Q: Which surface of the target does this nanobody cover? The target is a VRR-NUC domain-containing protein from Candidatus Kaiserbacteria bacterium.

Target sequence: MHRAARRDKNEAEIIEALRRHGYSVDQVDSDGTPDLLVGFAGINLLMEVKSKSGKLTKPQVKWHEHWGGQKAIIRSVDEALNVAEGYFNA

Starting nanobody: QVQLQESGGGLVQAGGSLTLSCAVSGLTRIINAMGWFRQAPGKEREFVAAISSLGGITYYTDSVKGRFTISRDNAKNTVFLQMNSLKPEDTAVYYCAATTIILYSDYDDEELYNYWGQGTQVTVSS

The predicted pose of the binder on its target:
């Protein structure tokens, strides 16, 4: 699948970088949910990994509108690290 | 829930200035970014500016860069849009918006904003 191929490479690089910086990372595989569960310092953050496509799918938009916990959207290693640093050190 | 209330709109001559304010109340801890959008008569609503909670990073649409400044007073739960060098094409209803999503690059996507004010009219005469 077009989405899966690009996200797999980008996502793998992001997971590796987050883990290298001391974050716990698991993948979440459900329709519309964010791709990554990231943990540090006793709290969690969900991260949606996007490619160059530019837009969330309709299920993703619905999920983000509904979800009452913390969630983030990121597109690269640099974005993931900046968001994680800002969130977990806040 | 979060509620947003804009103020500061009005009639101003071209070249003039206005400051818009957006007062935020309710469960303000869930807000991760605030933005301003505007809708001119007969046009689609468009992104103007945004400010993130993380480090106060600001974003602007090209047509307002250098003229508009977004800022936040966390002590008062208020976001401001300082509009200078106003032009007739800045005439619009300006909406304050808030998102509960932590964004790094998608601040111009109005679908990602969960909470909206009622809008305030800005009219710039020639």
């Amino acid at each position: 699948m077009h989405r899966a191929a690009r996200r797999d490479k980008n996502e793998a690089e992001i997971i590796e970088a987050l883990r290298r910086h001391g974050y716990s990372v698991d993948q979440v595989d459900s329709d519309g949910t964010p791709d990554l569960l990231v943990g540090f310092a006793g709290i969690n953050l969900l991260m949606e990994v996007k490619s160059k496509s530019g837009k969330l799918t309709k299920p993703q938009v619905k999920w983000h509108e509904h979800w009452g916990g913390q969630k983030a959207i990121i597109r690269s290693v640099d974005e993931a690290l900046n968001v994680a640093e800002g969130y977990f050190n806040a | 829930q979060v509620q947003l209330q804009e103020s500061g709109g009005g009639l101003v001559q071209a070249g003039g200035s206005l400051t818009l304010s957006c007062a935020v109340s309710g469960l303000t801890r869930i807000i991760n970014a605030m933005g301003w959008f505007r809708q001119a008569p007969g046009k689609e609503r468009e992104f103007v500016a945004a400010i993130s909670s993380l480090g106060g990073i600001t974003y602007y649409t090209d047509s307002v860069k250098g003229r508009f400044t977004i800022s936040r007073d966390n002590a008062k739960n208020t976001v401001f849009l300082q509009m200078n060098s106003l032009k007739p094409e800045d005439t619009a209803v300006y909406y304050c918006a808030a998102t509960t999503i932590i964004l790094y690059s998608d601040y111009d996507d109005e679908e990602l904003y969960n909470y909206w004010g009622q809008g305030t009219q800005v009219t710039v005469s020639s």

A: It covers a short strand, target residues K71 to I73, and parts of two nearby helices. The nanobody's CDR3 loop supplies most of the contacts. Numbering runs sequentially along each chain, without an antibody scheme. All structures and binding changes here are computed, and none has been checked by experiment.

Q: What does the first trial, D106->R in CDR3, do?

A: It ranks about the same as the start. The aspartate's salt bridge with target R75 is gone. Arginine instead packs against R75 and hydrogen bonds to the target's K52 backbone, which may offset its nearness to the target's positive K55 and R75. The starting design stays.

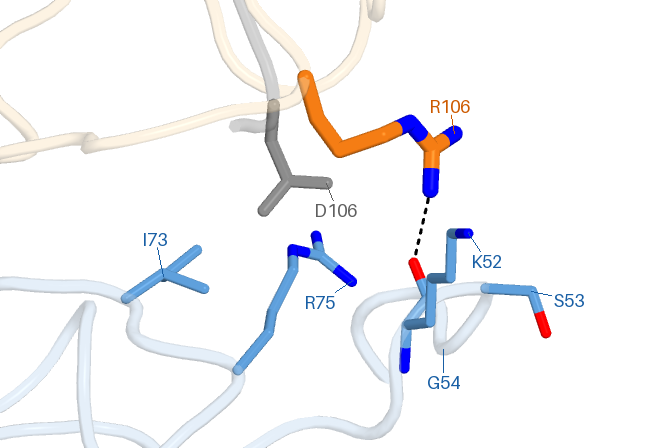
D106->R near target K52 and R75, with the old side chain gray, the new one orange and target residues blue. These views use one predicted model apiece and draw its polar contacts as dashes; some don't hold up in repeat predictions, and the text doesn't count them.

Q: What about L103->R with D106->W, both in CDR3?

A: This is a far poorer predicted binder. The mutations replace a leucine resting on target I73 and the aspartate paired with target R75. The variant cannot be placed reliably, so its new contacts are unknown.

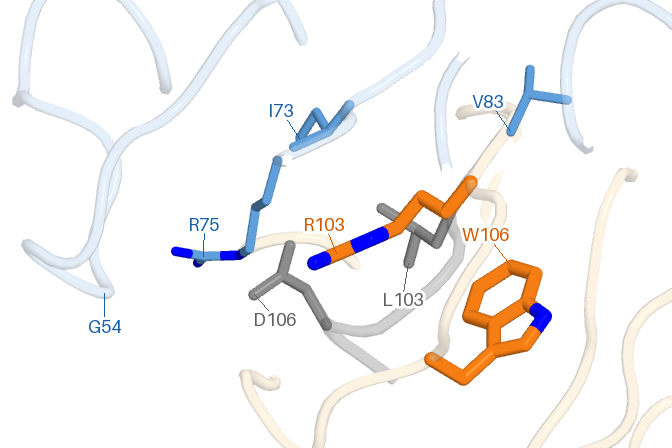
L103->R and D106->W near target I73 and R75, overlaid on the earlier design's pose.

Q: And I102->F in CDR3?

A: The ranking hardly moves. Both residues form backbone hydrogen bonds with target K71 and I73, as paired strands do, and both touch target A72 and Y87. The ring trades target V83 for L45 and Q70, while two contacts elsewhere in CDR3 disappear. With no net gain, isoleucine stays.

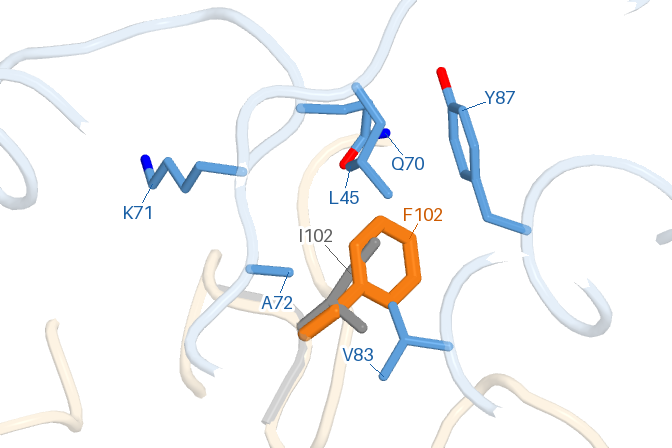
I102->F among target L45, Q70, A72, V83 and Y87.

Q: How do L103->T and Y104->F fare together in CDR3?

A: They rank worse. Threonine offers target I73 less hydrophobic surface, and phenylalanine lacks the hydroxyl of a tyrosine that hydrogen bonds to target N82 while lying against E79 and V83. Either change could matter, but the modelled pose is too uncertain to tell.

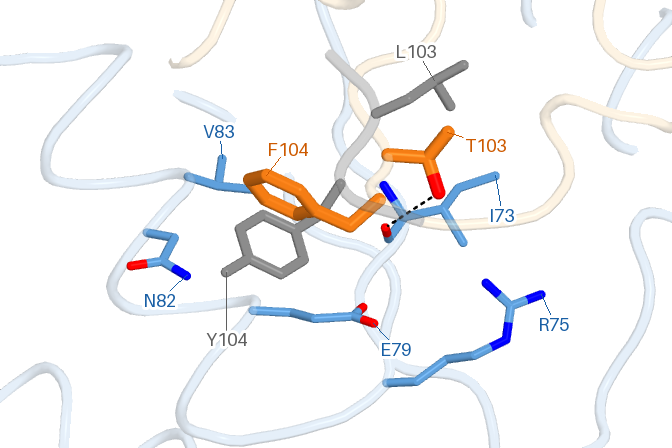
L103->T and Y104->F near target I73, E79, N82 and V83.

Q: What happens with L54->A in CDR2?

A: Predicted binding is essentially unchanged. Leucine touches target G86, whereas alanine makes no lasting contact, so that touch seems to be worth little. Leucine stays.

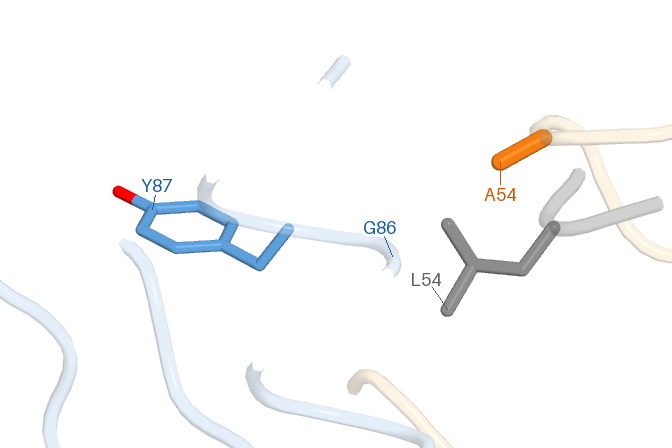
L54->A beside target G86 and Y87.

Q: And G55->R, next door?

A: This is a better predicted binder and becomes the best design so far. Glycine has no stable contact, but arginine reaches the target helix, hydrogen bonding to N82 and forming a salt bridge with E85. Its long, positive side chain plausibly suits that acidic spot. In CDR1, R29 also gains hydrogen bonds to the target's E65 and H66 backbone, though it sits near the positive target K71.

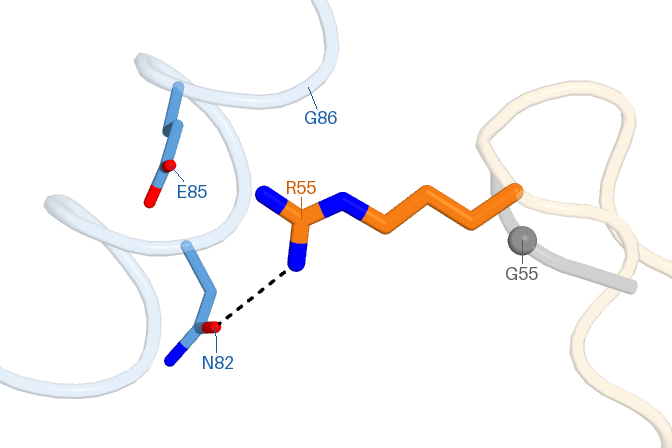
G55->R beside target N82, E85 and G86.

Q: From that design, what about R55->S with I101->W in CDR3?

A: The pair ranks about level, and is not kept. Serine gives up both arginine contacts. Tryptophan retains isoleucine's packing on target H64 and K71 to I73, reaches E48 and L56, and hydrogen bonds to H64. A gain may be cancelling a loss, but this trial cannot separate them.

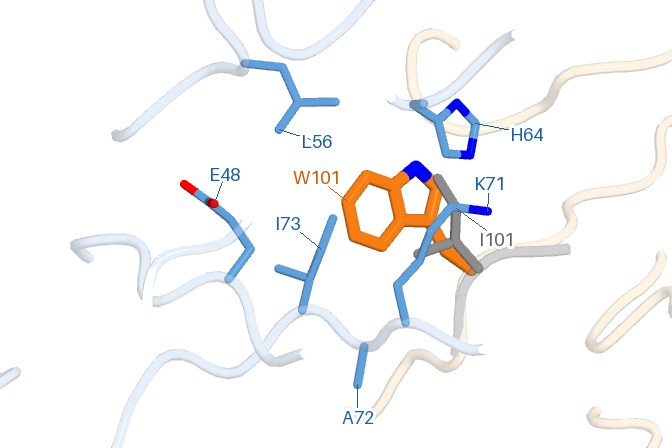
I101->W among target E48, L56, H64 and I73.

Q: How about L54->D with L112->F in CDR3?

A: The result is a poorer predicted binder. Phenylalanine covers target L56 and I73, as leucine does. Aspartate loses the contact with target G86, and the nanobody's R55 loses its salt bridge. A negative charge near target E85 may be unwelcome, though neither mutation is tested alone.

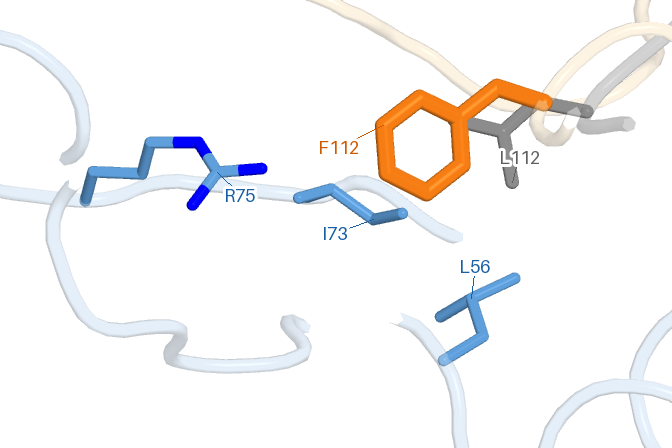
L112->F beside target L56 and I73.

Q: What does N32->T do in CDR1?

A: It ranks worse. Asparagine hydrogen bonds to target Q70, and the shorter threonine does not. The nanobody's R29 also loses its hydrogen bonds to the target backbone, suggesting that N32 helps position this loop.

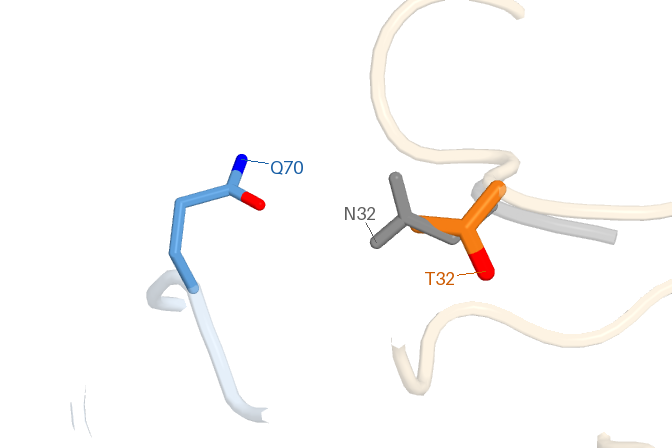
N32->T beside target Q70.

Q: And S105->P with D106->E in CDR3?

A: Together they rank far worse. Proline still touches target E79 but cannot donate serine's hydrogen bond, and glutamate, despite its matching charge, loses the salt bridge with target R75. Since D106->R is tolerated, losing that bridge seems an insufficient explanation. Proline may also strain the loop.

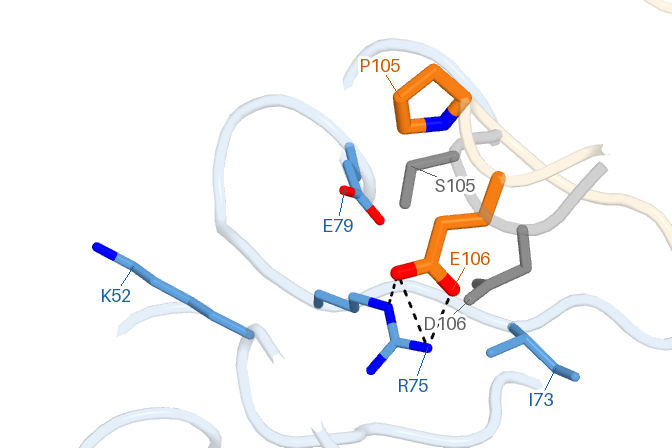
S105->P and D106->E near target R75 and E79.

Q: What comes of T100->K with L103->G, also in CDR3?

A: Predicted binding is far poorer. Threonine hydrogen bonds to target K71, which a lysine might repel, and glycine removes the side chain that rests on target I73. No dependable pose emerges, so both explanations remain guesses.

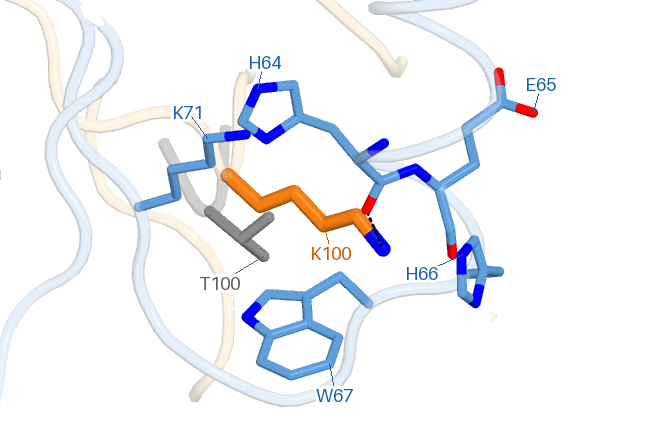
T100->K near target H64, E65 and K71.

Q: What about I101->L alone?

A: It makes little difference to the ranking. Leucine keeps target H64, K71 and I73 but misses A72. This patch appears to accept more than one hydrophobic shape. Isoleucine stays.

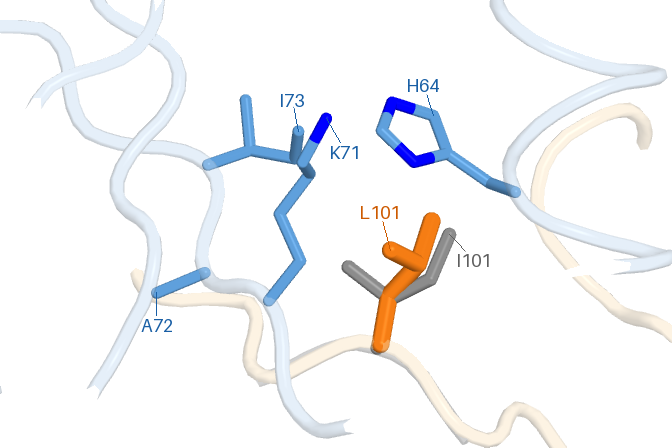
I101->L against target H64, K71, A72 and I73.

Q: How do R29->P in CDR1 and R55->P in CDR2 fare?

A: The variant ranks about the same, and is set aside. P29 loses arginine's hydrogen bonds to the target backbone, and P55 only grazes target G86. Removing a positive charge near target K71 might compensate, but the contacts do not really explain why these losses cost so little.

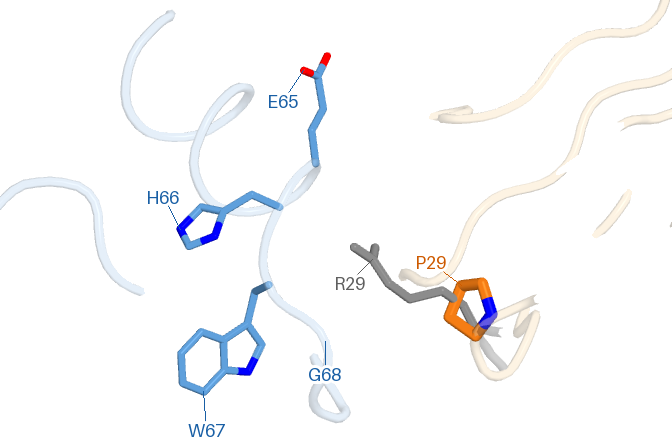
R29->P near target E65, H66, W67 and G68.

Q: What about L54->I with Y107->A in CDR3?

A: This ranks better, and both mutations join the best design so far. Where leucine touches only target G86, isoleucine also packs against V83 and Y87, so its branched shape may fit this hydrophobic patch more closely. Neither tyrosine nor alanine at 107 holds a target contact. The visible gain is at 54, but the credit belongs to the pair.

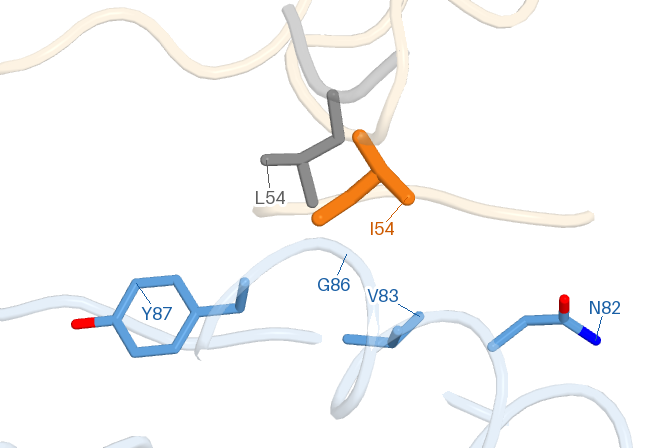
L54->I beside target V83, G86 and Y87.

Q: And I30->L in CDR1?

A: It is a poorer predicted binder. Isoleucine lies against target Q70, while leucine loses touch, and the nanobody's R29 drops its hydrogen bond to the target's E65 backbone. The two side chains are isomers, so shape probably makes the difference.

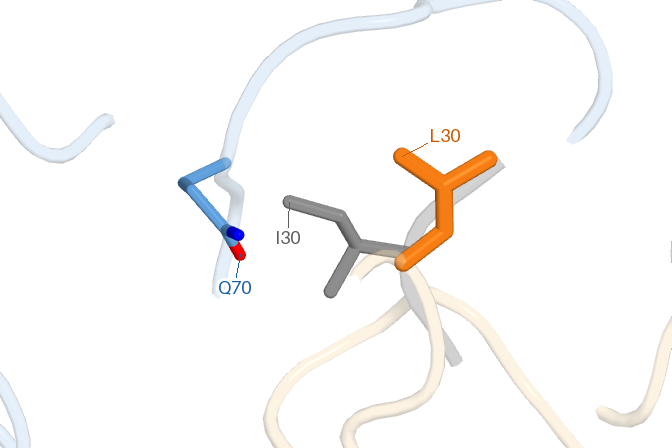
I30->L beside target Q70.

Q: What does N114->W do in CDR3?

A: It ranks better and is carried forward. Asparagine touches only target E65, whereas tryptophan spreads across V61, H64 and E65. Its broad ring likely buries more of that helix face.

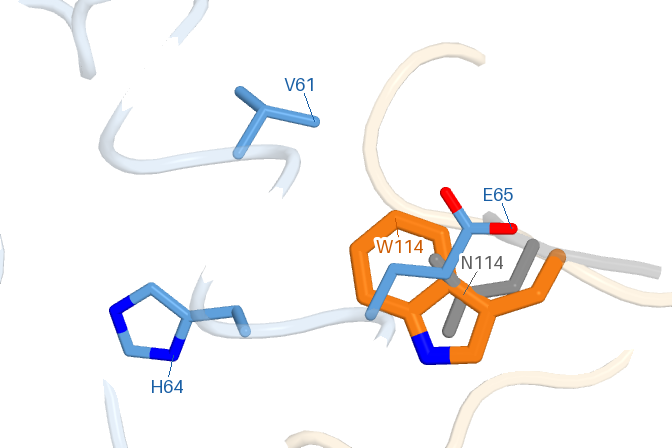
N114->W against target V61, H64 and E65.

Q: Which design is best overall?

A: The one carrying L54->I, G55->R, Y107->A and N114->W. It is a far better predicted binder than the start, with a confidently modelled interface.

Final nanobody: QVQLQESGGGLVQAGGSLTLSCAVSGLTRIINAMGWFRQAPGKEREFVAAISSIRGITYYTDSVKGRFTISRDNAKNTVFLQMNSLKPEDTAVYYCAATTIILYSDADDEELYWYWGQGTQVTVSS

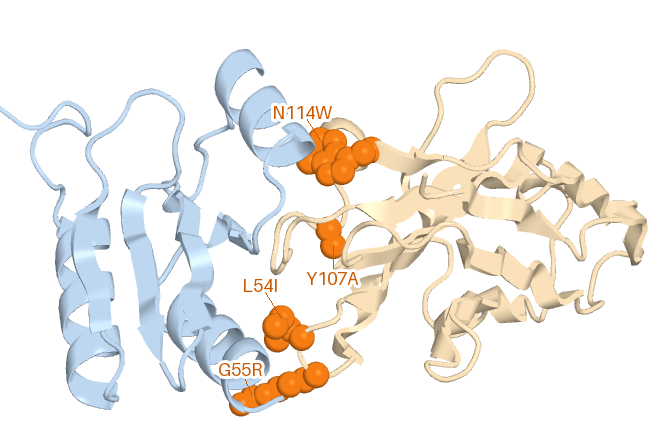
The final complex, with the target pale blue, the nanobody pale orange and side chains that differ from the start as orange spheres.

Q: What does this target want from a binder?

A: The predictions favor a CDR3 that pairs its backbone with the target's K71 to I73 strand, with hydrophobic side chains at nanobody positions 101 and 102. Around that core they favor keeping T100, L103, Y104 and S105, although these are only changed in pairs. Every variant replacing L103 ranks worse and lacks a reliable pose.

On the helices, they favor tryptophan at 114 against target V61, H64 and E65, and isoleucine at 54, tested only alongside A107, against target V83 and Y87. Arginine at 55 improves on glycine and reaches target N82 and E85, though some combinations do as well without it. In CDR1, I30 and N32 suit target Q70, and even similar replacements rank worse.

The combinations to avoid are those that lose L103, pair proline at 105 with glutamate at 106, or pair aspartate at 54 with phenylalanine at 112.